Side-chain swaps in an antibody against an ArnR1-like protein

Target, an ArnR1-like winged helix-turn-helix domain-containing protein from Candidatus Marsarchaeota: MYKITLKDMVKGRIKKSKRRDGVKIIRDILEIAWEGSRKTRIMFQANLNPRLLKKYLEFCLKHGLLEEVEGKYYTTEKGKKYIKLYSEIAELEERYSILSDSLVSLLSDTKHLTP

Starting antibody Fv: VH: QVQLQESGPGLVKPSETLSLTCTVSGGSVFSSAARWGWIRQPPGKGLEWIGSIRVVGSSHYNPSLKSRVTISVDTSKNQFSLKMNSMTAADTAVYYCARREPPTSRRRGGSSGSTLDYWGQGTLVTVSS VL: QSALTQPPSVSGAPGQRVAISCTGSSANIELVLLVHWYQQLPRTAPKLLIYGILPSNSGVPDRFSGSQSGTSASLVITGLQPEDEADYFCQSLGDNFRNLVFGTGTKVTVL

This is the structural model for those sequences.
């Protein structure tokens, strides 16, 4: 079973794919666990199979993004900073998408087609 | 799928504070990508954006309303709320809560994050003595 | 506070073509950003009809389309139907990509 590293998450996020598998999955887990959550709720709401859930929970615990108390997982202050950085990334992606779509729309100029 | 429902008083006295709540179901209000917003429509008139919030990010408000508006989120109840101070008769309107679409991987035709993809049914708020 | 102007009303007979314009200030950067269209049937919430120039989903009839060039955008309804009688709003974003700007609204009447 391969380990999930910070490099793997960043590489997967940046690579040619538009998917952010590792970074997005961690974000989802930390959001679900913000006020505490059991493992089964995290698995269901993040749409993870048990193998992936185990890997990502272990990663989050190891890096201090989550803590476990009596069977519940809680997002730590470091985990909350992770979510805040992701929200800044989401805002940049939002701007990129809006500008990209608007650029394509500009190329669809219909002024040459007289009404 | 995601559903939104406004709740709150239908009548507010002049100078008092409006407090509305939007309950989110079929999804979590906690999203680092989506924005949750309020829009109002005076009877027989157009739509006016009031403001929006990203749970972990920042809130942004219509400059003309900014001084008297606050939007907040209660993740434990899966709700977000609008408070608007110093209500006047000019604030009589139907108030809508809505979700601003998060960024997507849609290839074309979609302006990720620029549209409101889910709306509540609206609640009429009348400002009168 | 609307930066987008629409005609107050447009009418047409069933089967006719109608177009609704949405304009901003001349050379305004906001109109370079995509303009979207909402339909509001009587006593209902608005719903997204067209994002940019394409229907928002497969449930939107093919007779609805959008176009955008320069400082203006248009919603076009070909083959107008009685159920298309509604209010239509254009919407874009402000320069900061956070503020939503709605058009003044157009009532479509089917004669």
């Amino acid at each position: 079973m391969y380990k999930i590293t910070l490099k793997d998450m960043v590489k997967g996020r940046i690579k040619k794919s538009k998917r952010r598998d590792g970074v997005k999955i961690i974000r989802d887990i930390l959001e679900i666990a913000w006020e505490g959550s059991r493992k089964t709720r995290i698995m269901f709401q993040a749409n993870l199979n048990p193998r992936l859930l185990k890997k990502y929970l272990e990663f989050c615990l190891k890096h201090g993004l989550l803590e476990e108390v009596e069977g519940k997982y809680y997002t730590t202050e470091k985990g909350k900073k992770y979510i805040k950085l992701y929200s800044e990334i989401a805002e940049l992606e939002e701007r990129y998408s809006i500008l990209s779509d608007s650029l394509v729309s500009l190329l669809s100029d219909t002024k040459h087609l007289t009404p | 799928q995601v559903q939104l429902q406004e709740s709150g008083p239908g009548l507010v006295k002049p100078s008092e504070t409006l407090s509305l709540t939007c309950t989110v179901s079929g999804g979590s209000v906690f999203s680092s990508a989506a924005r949750w917003g309020w829009i109002r429509q005076p009877p027989g008139k157009g739509l006016e954006w009031i403001g929006s919030i990203r749970v972990v990010g920042s809130s942004h408000y219509n400059p003309s309303l900014k001084s008297r508006v606050t939007i907040s989120v209660d993740t434990s109840k899966n709700q977000f709320s609008l408070k608007m101070n110093s209500m006047t008769a000019a604030d009589t309107a139907v108030y809508y809560c809505a979700r601003r679409e998060p960024p997507t991987s849609r290839r074309r035709g979609g302006s990720s994050g620029s549209t409101l993809d889910y709306w509540g049914q609206g609640t009429l708020v009348t400002v009168s003595s | 506070q609307s930066a987008l102007t629409q005609p107050p009303s447009v009418s047409g007979a069933p089967g006719q073509r109608v177009a609704i314009s949405c304009t901003g200030s001349s050379a305004n950067i906001e109109l370079v950003l995509l303009v979207h269209w909402y339909q509001q049937l009587p006593r209902t919430a608005p719903k997204l009809l067209i994002y940019g120039i394409l229907p928002s989903n497969s449930g939107v009839p093919d007779r609805f389309s959008g176009s955008q060039s320069g400082t203006s955008a248009s919603l076009v309804i070909t083959g107008l139907q009685p159920e298309d009688e509604a209010d239509y709003f254009c919407q874009s974003l402000g320069d900061n990509f956070r503020n939503l700007v709605f058009g003044t609204g157009t009532k479509v009447t089917v004669l």

Binder residues are labelled heavy or light and numbered sequentially along each chain; unlabelled residues are the target's. The site is mostly helical, with a greasy patch at Trp34 and Ile83, an acidic stretch at Glu91 and Glu94, and a mixed surface from Arg95 to Ser105. Every structure here, and every gain, loss or tie, is a computed estimate rather than a measurement.

1. Should heavy Phe30→Val, Ser31→Asn and Pro102→Ile make the starting design bind worse? Prediction: No, it should bind better, and all three swaps are kept. Heavy Val30 still rests on Glu31 and Trp34 but gives up Ile83. Heavy position 31 only grazes Glu31, and heavy 102 has no stable contact either way. Nearby, heavy Ser32 and the heavy Val56 backbone gain hydrogen bonds to Arg27 and Lys84, respectively. No single swap can be credited.

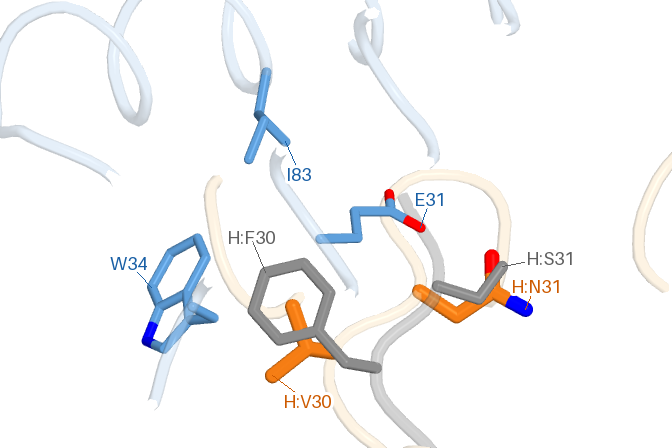
Heavy Phe30→Val and Ser31→Asn beside Glu31, Trp34 and Ile83, with old side chains gray, new ones orange and target residues blue. Throughout, dashed lines are the polar contacts of just the one model drawn; the text goes by what most predictions agree on, which may be fewer bonds.

2. Does binding rise after heavy Pro103→Arg? Prediction: Yes, it rises sharply, and the swap is kept. The proline had no lasting contact, whereas the arginine's backbone hydrogen-bonds to Glu94. Proline lacks a backbone NH, so restoring that donor probably matters. Heavy Ile102 also settles onto Ala90 and Glu94, although heavy Arg100 loses its salt bridge to Glu94.

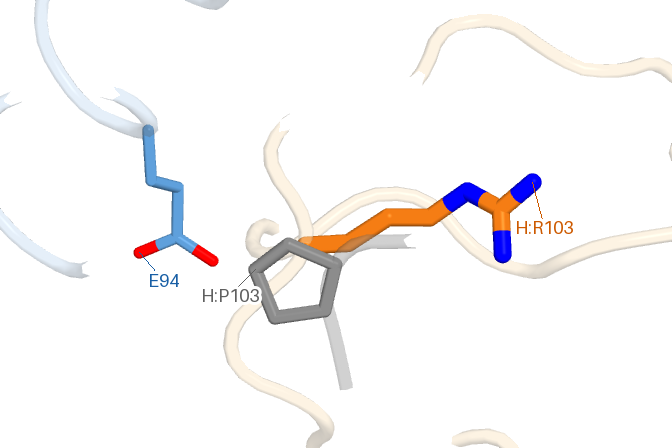
Heavy Pro103→Arg beside Glu94.

3. Are heavy Val56→Leu, light Leu54→Asp and light Arg98→Asp together a gain or a loss? Prediction: Seemingly a large loss, so they are dropped. Heavy Leu56 adds Lys80 to the valine's contacts, light Asp54 loses a faint touch on Leu113, and light Asp98 turns a like-charge encounter with Arg95 into a salt bridge. But the binder shifts, losing hydrogen bonds to Ser87 and packing on Ala90. Which swap is responsible is unclear.

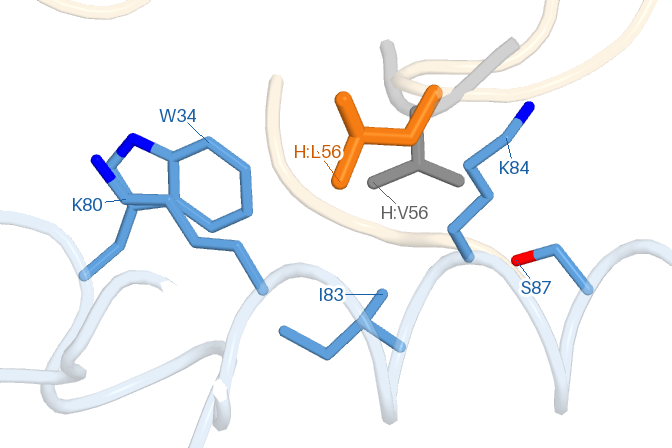
Heavy Val56→Leu among Trp34, Lys80, Ile83 and Lys84.

4. Does heavy Gly113→Pro weaken or strengthen the association? Prediction: It does neither, and the glycine stays. In this CDR-H3 position, glycine only brushes Glu94, while the proline ring lies against Glu94 and Ile98. The extra contact brings no evident benefit.

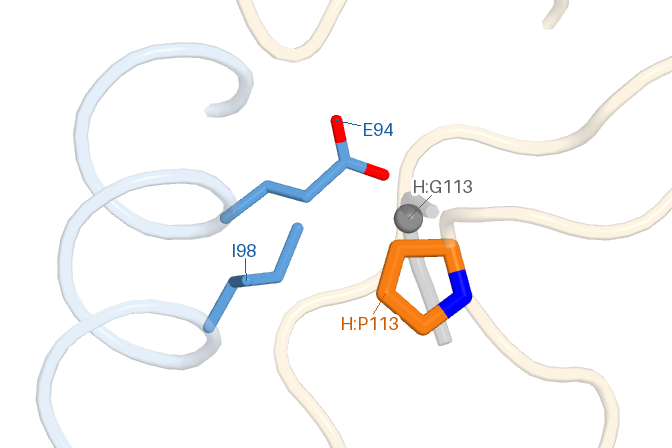
Heavy Gly113→Pro beside Glu94 and Ile98.

5. Should light Leu34→Phe bind worse than the best design so far? Prediction: Yes, far worse, and the leucine stays. Both side chains pack against Asp101 from CDR-L1, but the backbone hydrogen bond to Ser102 disappears. The binder also moves, and the heavy chain loses its bonds to Ser87 and the Ile102 packing on Ala90. That wider disruption may explain the drop.

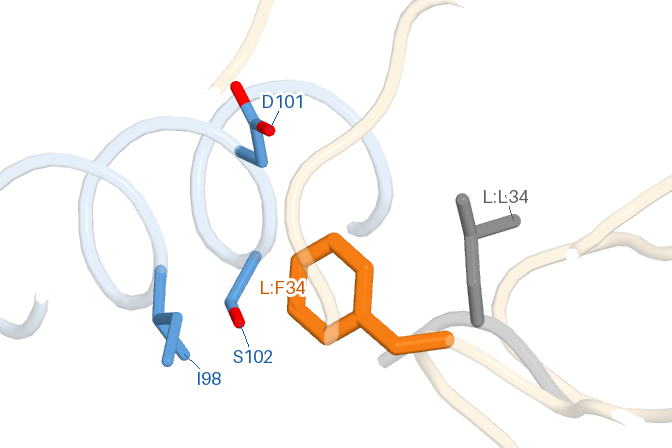
Light Leu34→Phe near Ile98, Asp101 and Ser102, with the old binder laid onto the new pose.

6. Does binding rise after heavy Ala33→Ile? Prediction: Yes, it rises, and the swap is carried forward. Alanine made no stable contact from this CDR-H1 position, while isoleucine just reaches Arg27, Tyr86 and Ala90. Neighbouring heavy Ser32 now packs against Arg27 and Ser87, suggesting that the larger, branched side chain helps seat the loop.

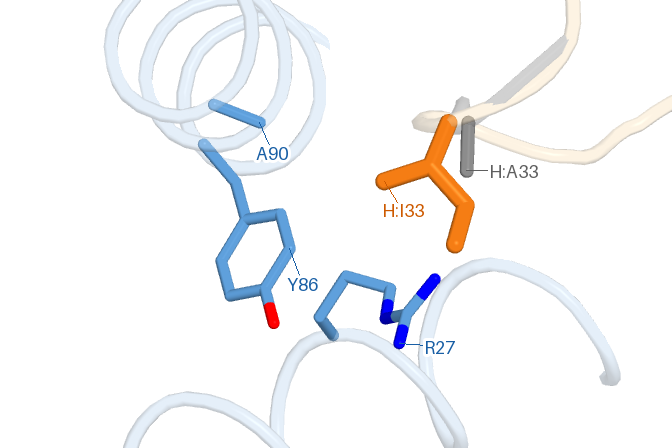
Heavy Ala33→Ile near Arg27, Tyr86 and Ala90.

7. Are light Leu34→Trp and Leu93→Ala a gain or a loss? Prediction: Seemingly a wash, and neither is kept. Light Trp34 loses the backbone bond to Ser102, but hydrogen-bonds to Asp101 and packs against it and Lys111. Light Ala93 gives up a slight touch on Ile98. Neither bulk nor the lost Ser102 bond alone therefore seems to explain the phenylalanine result, though the second swap clouds the comparison.

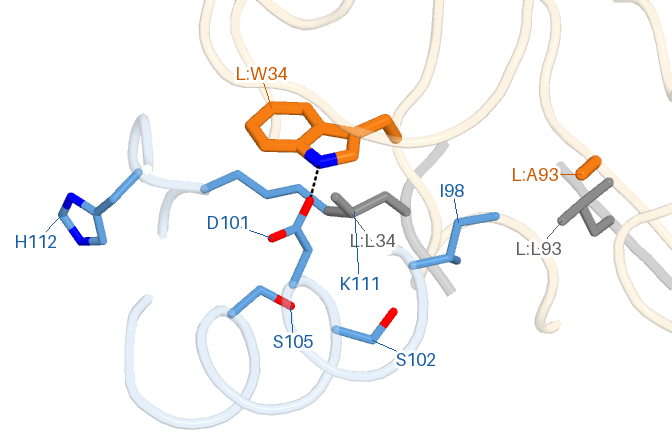
Light Leu34→Trp and Leu93→Ala near Ile98, Asp101, Ser102 and Lys111.

8. Does heavy Arg35→Tyr weaken or strengthen the association? Prediction: Neither, and the arginine stays. Its salt bridges to Glu91 and Glu94 give way to a hydrogen bond with Glu91. Heavy Arg100 regains its bridge to Glu94, which may compensate.

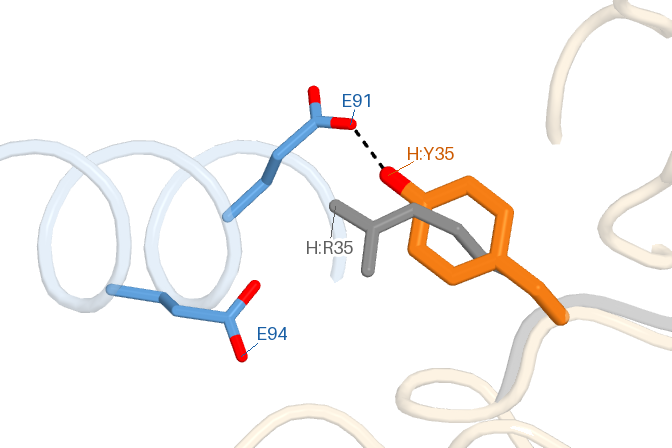
Heavy Arg35→Tyr facing Glu91 and Glu94.

9. Should heavy Asn31→Val with Ser32→Ala bind worse than the best design so far? Prediction: No, it should bind better, and both are kept. Heavy position 31 stays on the fringe of the interface. Heavy Ala32 forfeits serine's side-chain hydrogen bonds to Arg27 and Glu31, keeps the backbone bonds to Glu31 and Ser87, and packs against Arg27 and Ile83. A methyl group may suit this partly greasy spot better than a hydroxyl, but the swaps are not separated.

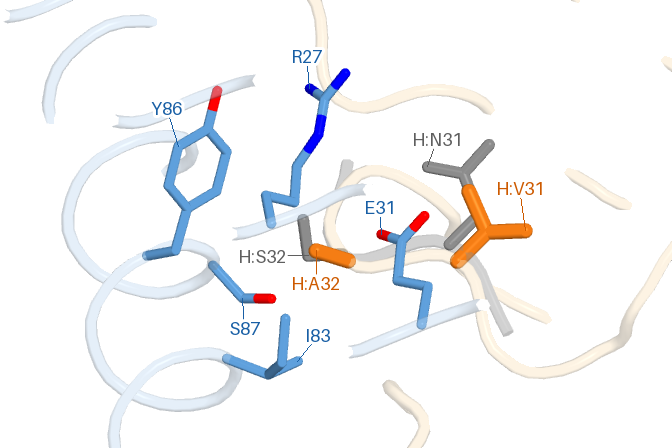
Heavy Ser32→Ala and Asn31→Val near Arg27, Glu31, Ile83 and Ser87.

10. Does binding rise after heavy Val31→Asn, Ala32→Ser and Ser112→Gly? Prediction: No, it falls, and all are discarded. The serine's hydrogen bonds return, but the Ile83 contact goes, the binder shifts, and heavy Ile33 leaves Tyr86. Heavy position 112 has no steady contact in either form. This largely reverses design 9 and supports the nonpolar pair, although the glycine could contribute.

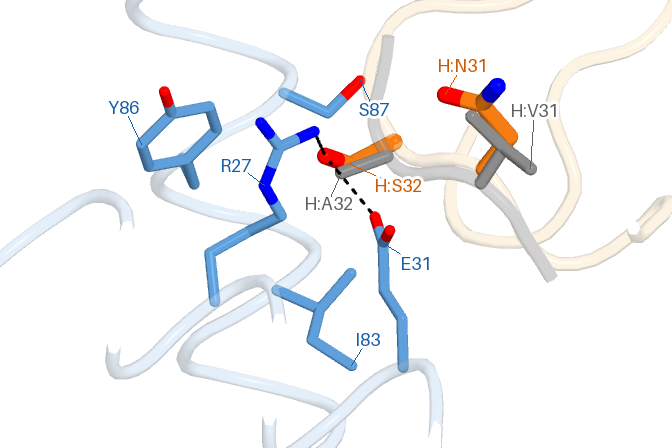
Heavy Ala32→Ser and Val31→Asn near Arg27, Glu31, Ile83 and Tyr86.

11. Are heavy Val30→Leu and light Leu33→Ala a gain or a loss? Prediction: Seemingly a loss, so both are dropped. Heavy Leu30 meets Glu31 and Trp34 just as valine did, and light Ala33 no longer brushes Ile98 and Leu99. The binder moves and heavy Ala32 comes off Ile83. Either swap could be the cause.

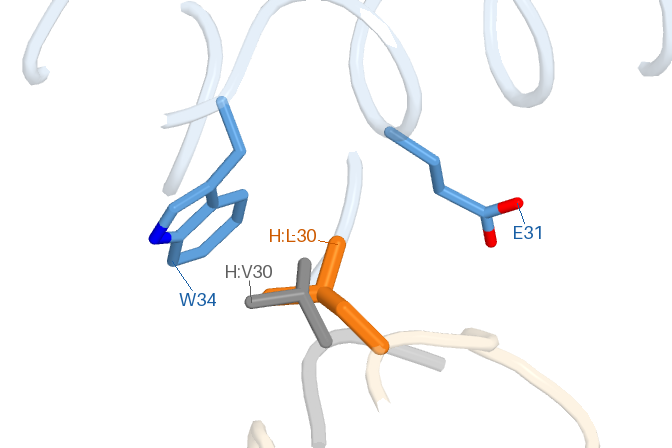
Heavy Val30→Leu beside Glu31 and Trp34.

12. Does heavy Arg106→Asn weaken or strengthen the association? Prediction: It does neither, and the arginine stays. Arginine packs against Asp101 and forms a salt bridge with it, while the short, neutral asparagine finds no stable partner. The bridge appears dispensable, perhaps because water competes well for these charges.

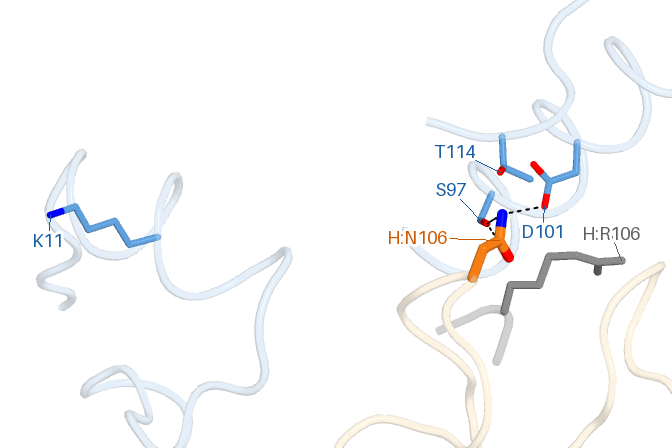
Heavy Arg106→Asn near Ser97 and Asp101.

13. Should heavy Arg106→Lys with light Tyr51→Trp bind worse than the best design so far? Prediction: No, about the same, and neither is adopted. Lysine keeps the charge but loses Asp101, only skimming Ser97 and Pro115. At light 51, in the framework, tryptophan loses tyrosine's faint contacts with Glu94 and Ile98, which seem to matter little.

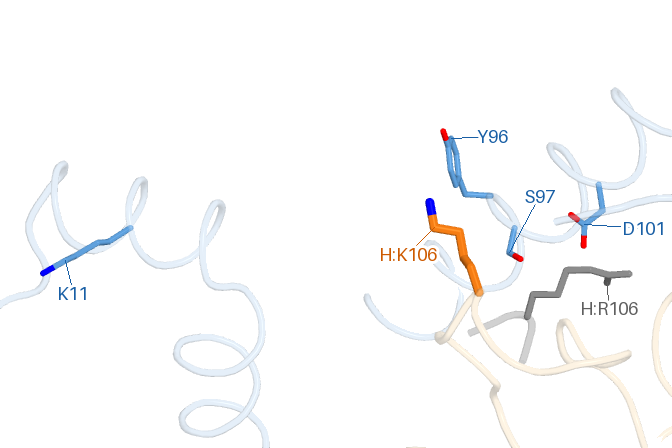
Heavy Arg106→Lys near Ser97 and Asp101.

14. Does binding rise after heavy Arg103→Gln? Prediction: No, it stays flat, and the arginine remains. Glutamine makes the same backbone hydrogen bond to Glu94. This suggests that design 2 gained from replacing proline rather than from adding positive charge.

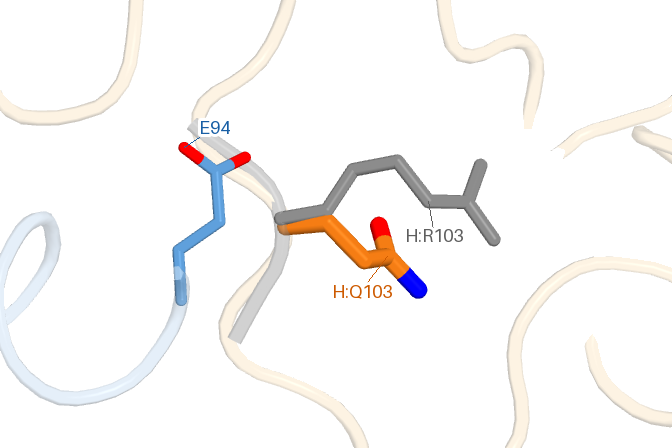
Heavy Arg103→Gln beside Glu94.

15. Are heavy Val56→Tyr and light Leu33→Trp a gain or a loss? Prediction: Seemingly a loss, and both are rejected. In CDR-H2, heavy Tyr56 keeps Trp34 and Lys84 but trades Ile83 for Lys80. Light Trp33 presses on Ile98, Leu99 and Ser102, which leucine only grazed. The binder shifts and light Leu34 stops packing on Asp101, so either large ring may be crowding the fit.

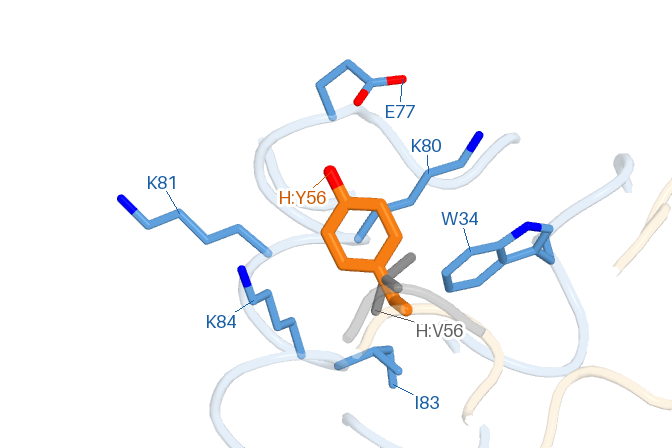
Heavy Val56→Tyr among Trp34, Lys80, Ile83 and Lys84.

16. Does heavy Arg106→Lys alone weaken or strengthen the association? Prediction: Neither, so the arginine is retained. Lysine again gives up the Asp101 salt bridge, this time brushing Thr114 and Pro115. As with asparagine, the bridge seems to count for little.

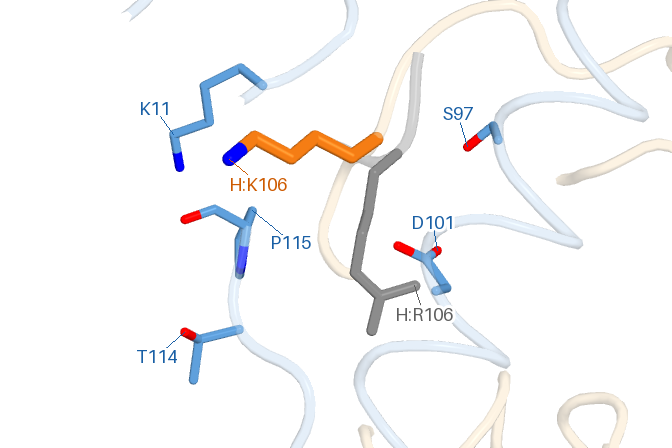
Heavy Arg106→Lys near Asp101, Thr114 and Pro115.

Design 9 is the best overall, with a confidently modelled interface and far better predicted binding than the start. It carries heavy Phe30→Val, Ser31→Val, Ser32→Ala, Ala33→Ile, Pro102→Ile and Pro103→Arg.

Final design: VH: QVQLQESGPGLVKPSETLSLTCTVSGGSVVVAIARWGWIRQPPGKGLEWIGSIRVVGSSHYNPSLKSRVTISVDTSKNQFSLKMNSMTAADTAVYYCARREIRTSRRRGGSSGSTLDYWGQGTLVTVSS VL: QSALTQPPSVSGAPGQRVAISCTGSSANIELVLLVHWYQQLPRTAPKLLIYGILPSNSGVPDRFSGSQSGTSASLVITGLQPEDEADYFCQSLGDNFRNLVFGTGTKVTVL

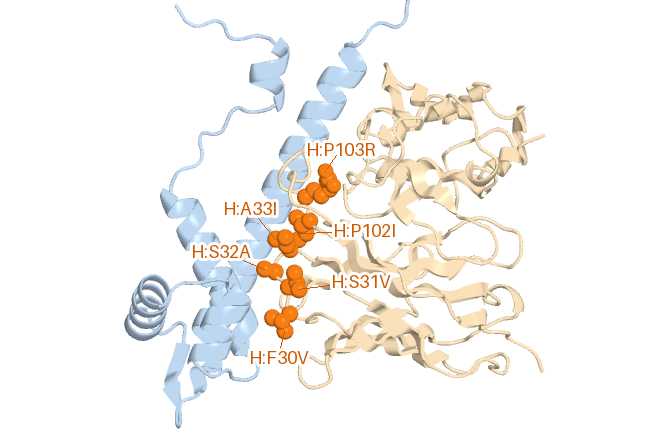
The whole final complex, with the target pale blue, the binder pale orange and side chains that differ from the start as orange spheres.

Against this target, the predictions favor compact nonpolar side chains around Trp34, Ile83 and Tyr86: heavy Val30, Ala32, Ile33 and Val56, with the heavy 32 backbone bonded to Glu31 and Ser87. Along the acidic stretch, they favor a non-proline residue at heavy 103 whose backbone can bond to Glu94, next to heavy Ile102 lying on Ala90. Heavy Arg35 and Arg54 pair with the glutamates, though tyrosine serves equally at heavy 35, and heavy 106 needs no charge. Light Leu34 sits against Asp101 and Ser102, and light Phe97 against Arg95 and Leu99.

The predictions argue against proline at heavy 103 and phenylalanine at light 34. They also suggest caution in enlarging heavy 30 or 56 or resizing light 33, though these were changed only in combination. Every predicted loss comes with a shift of the binder, so an added salt bridge or a broader contact seems less valuable than preserving the overall fit.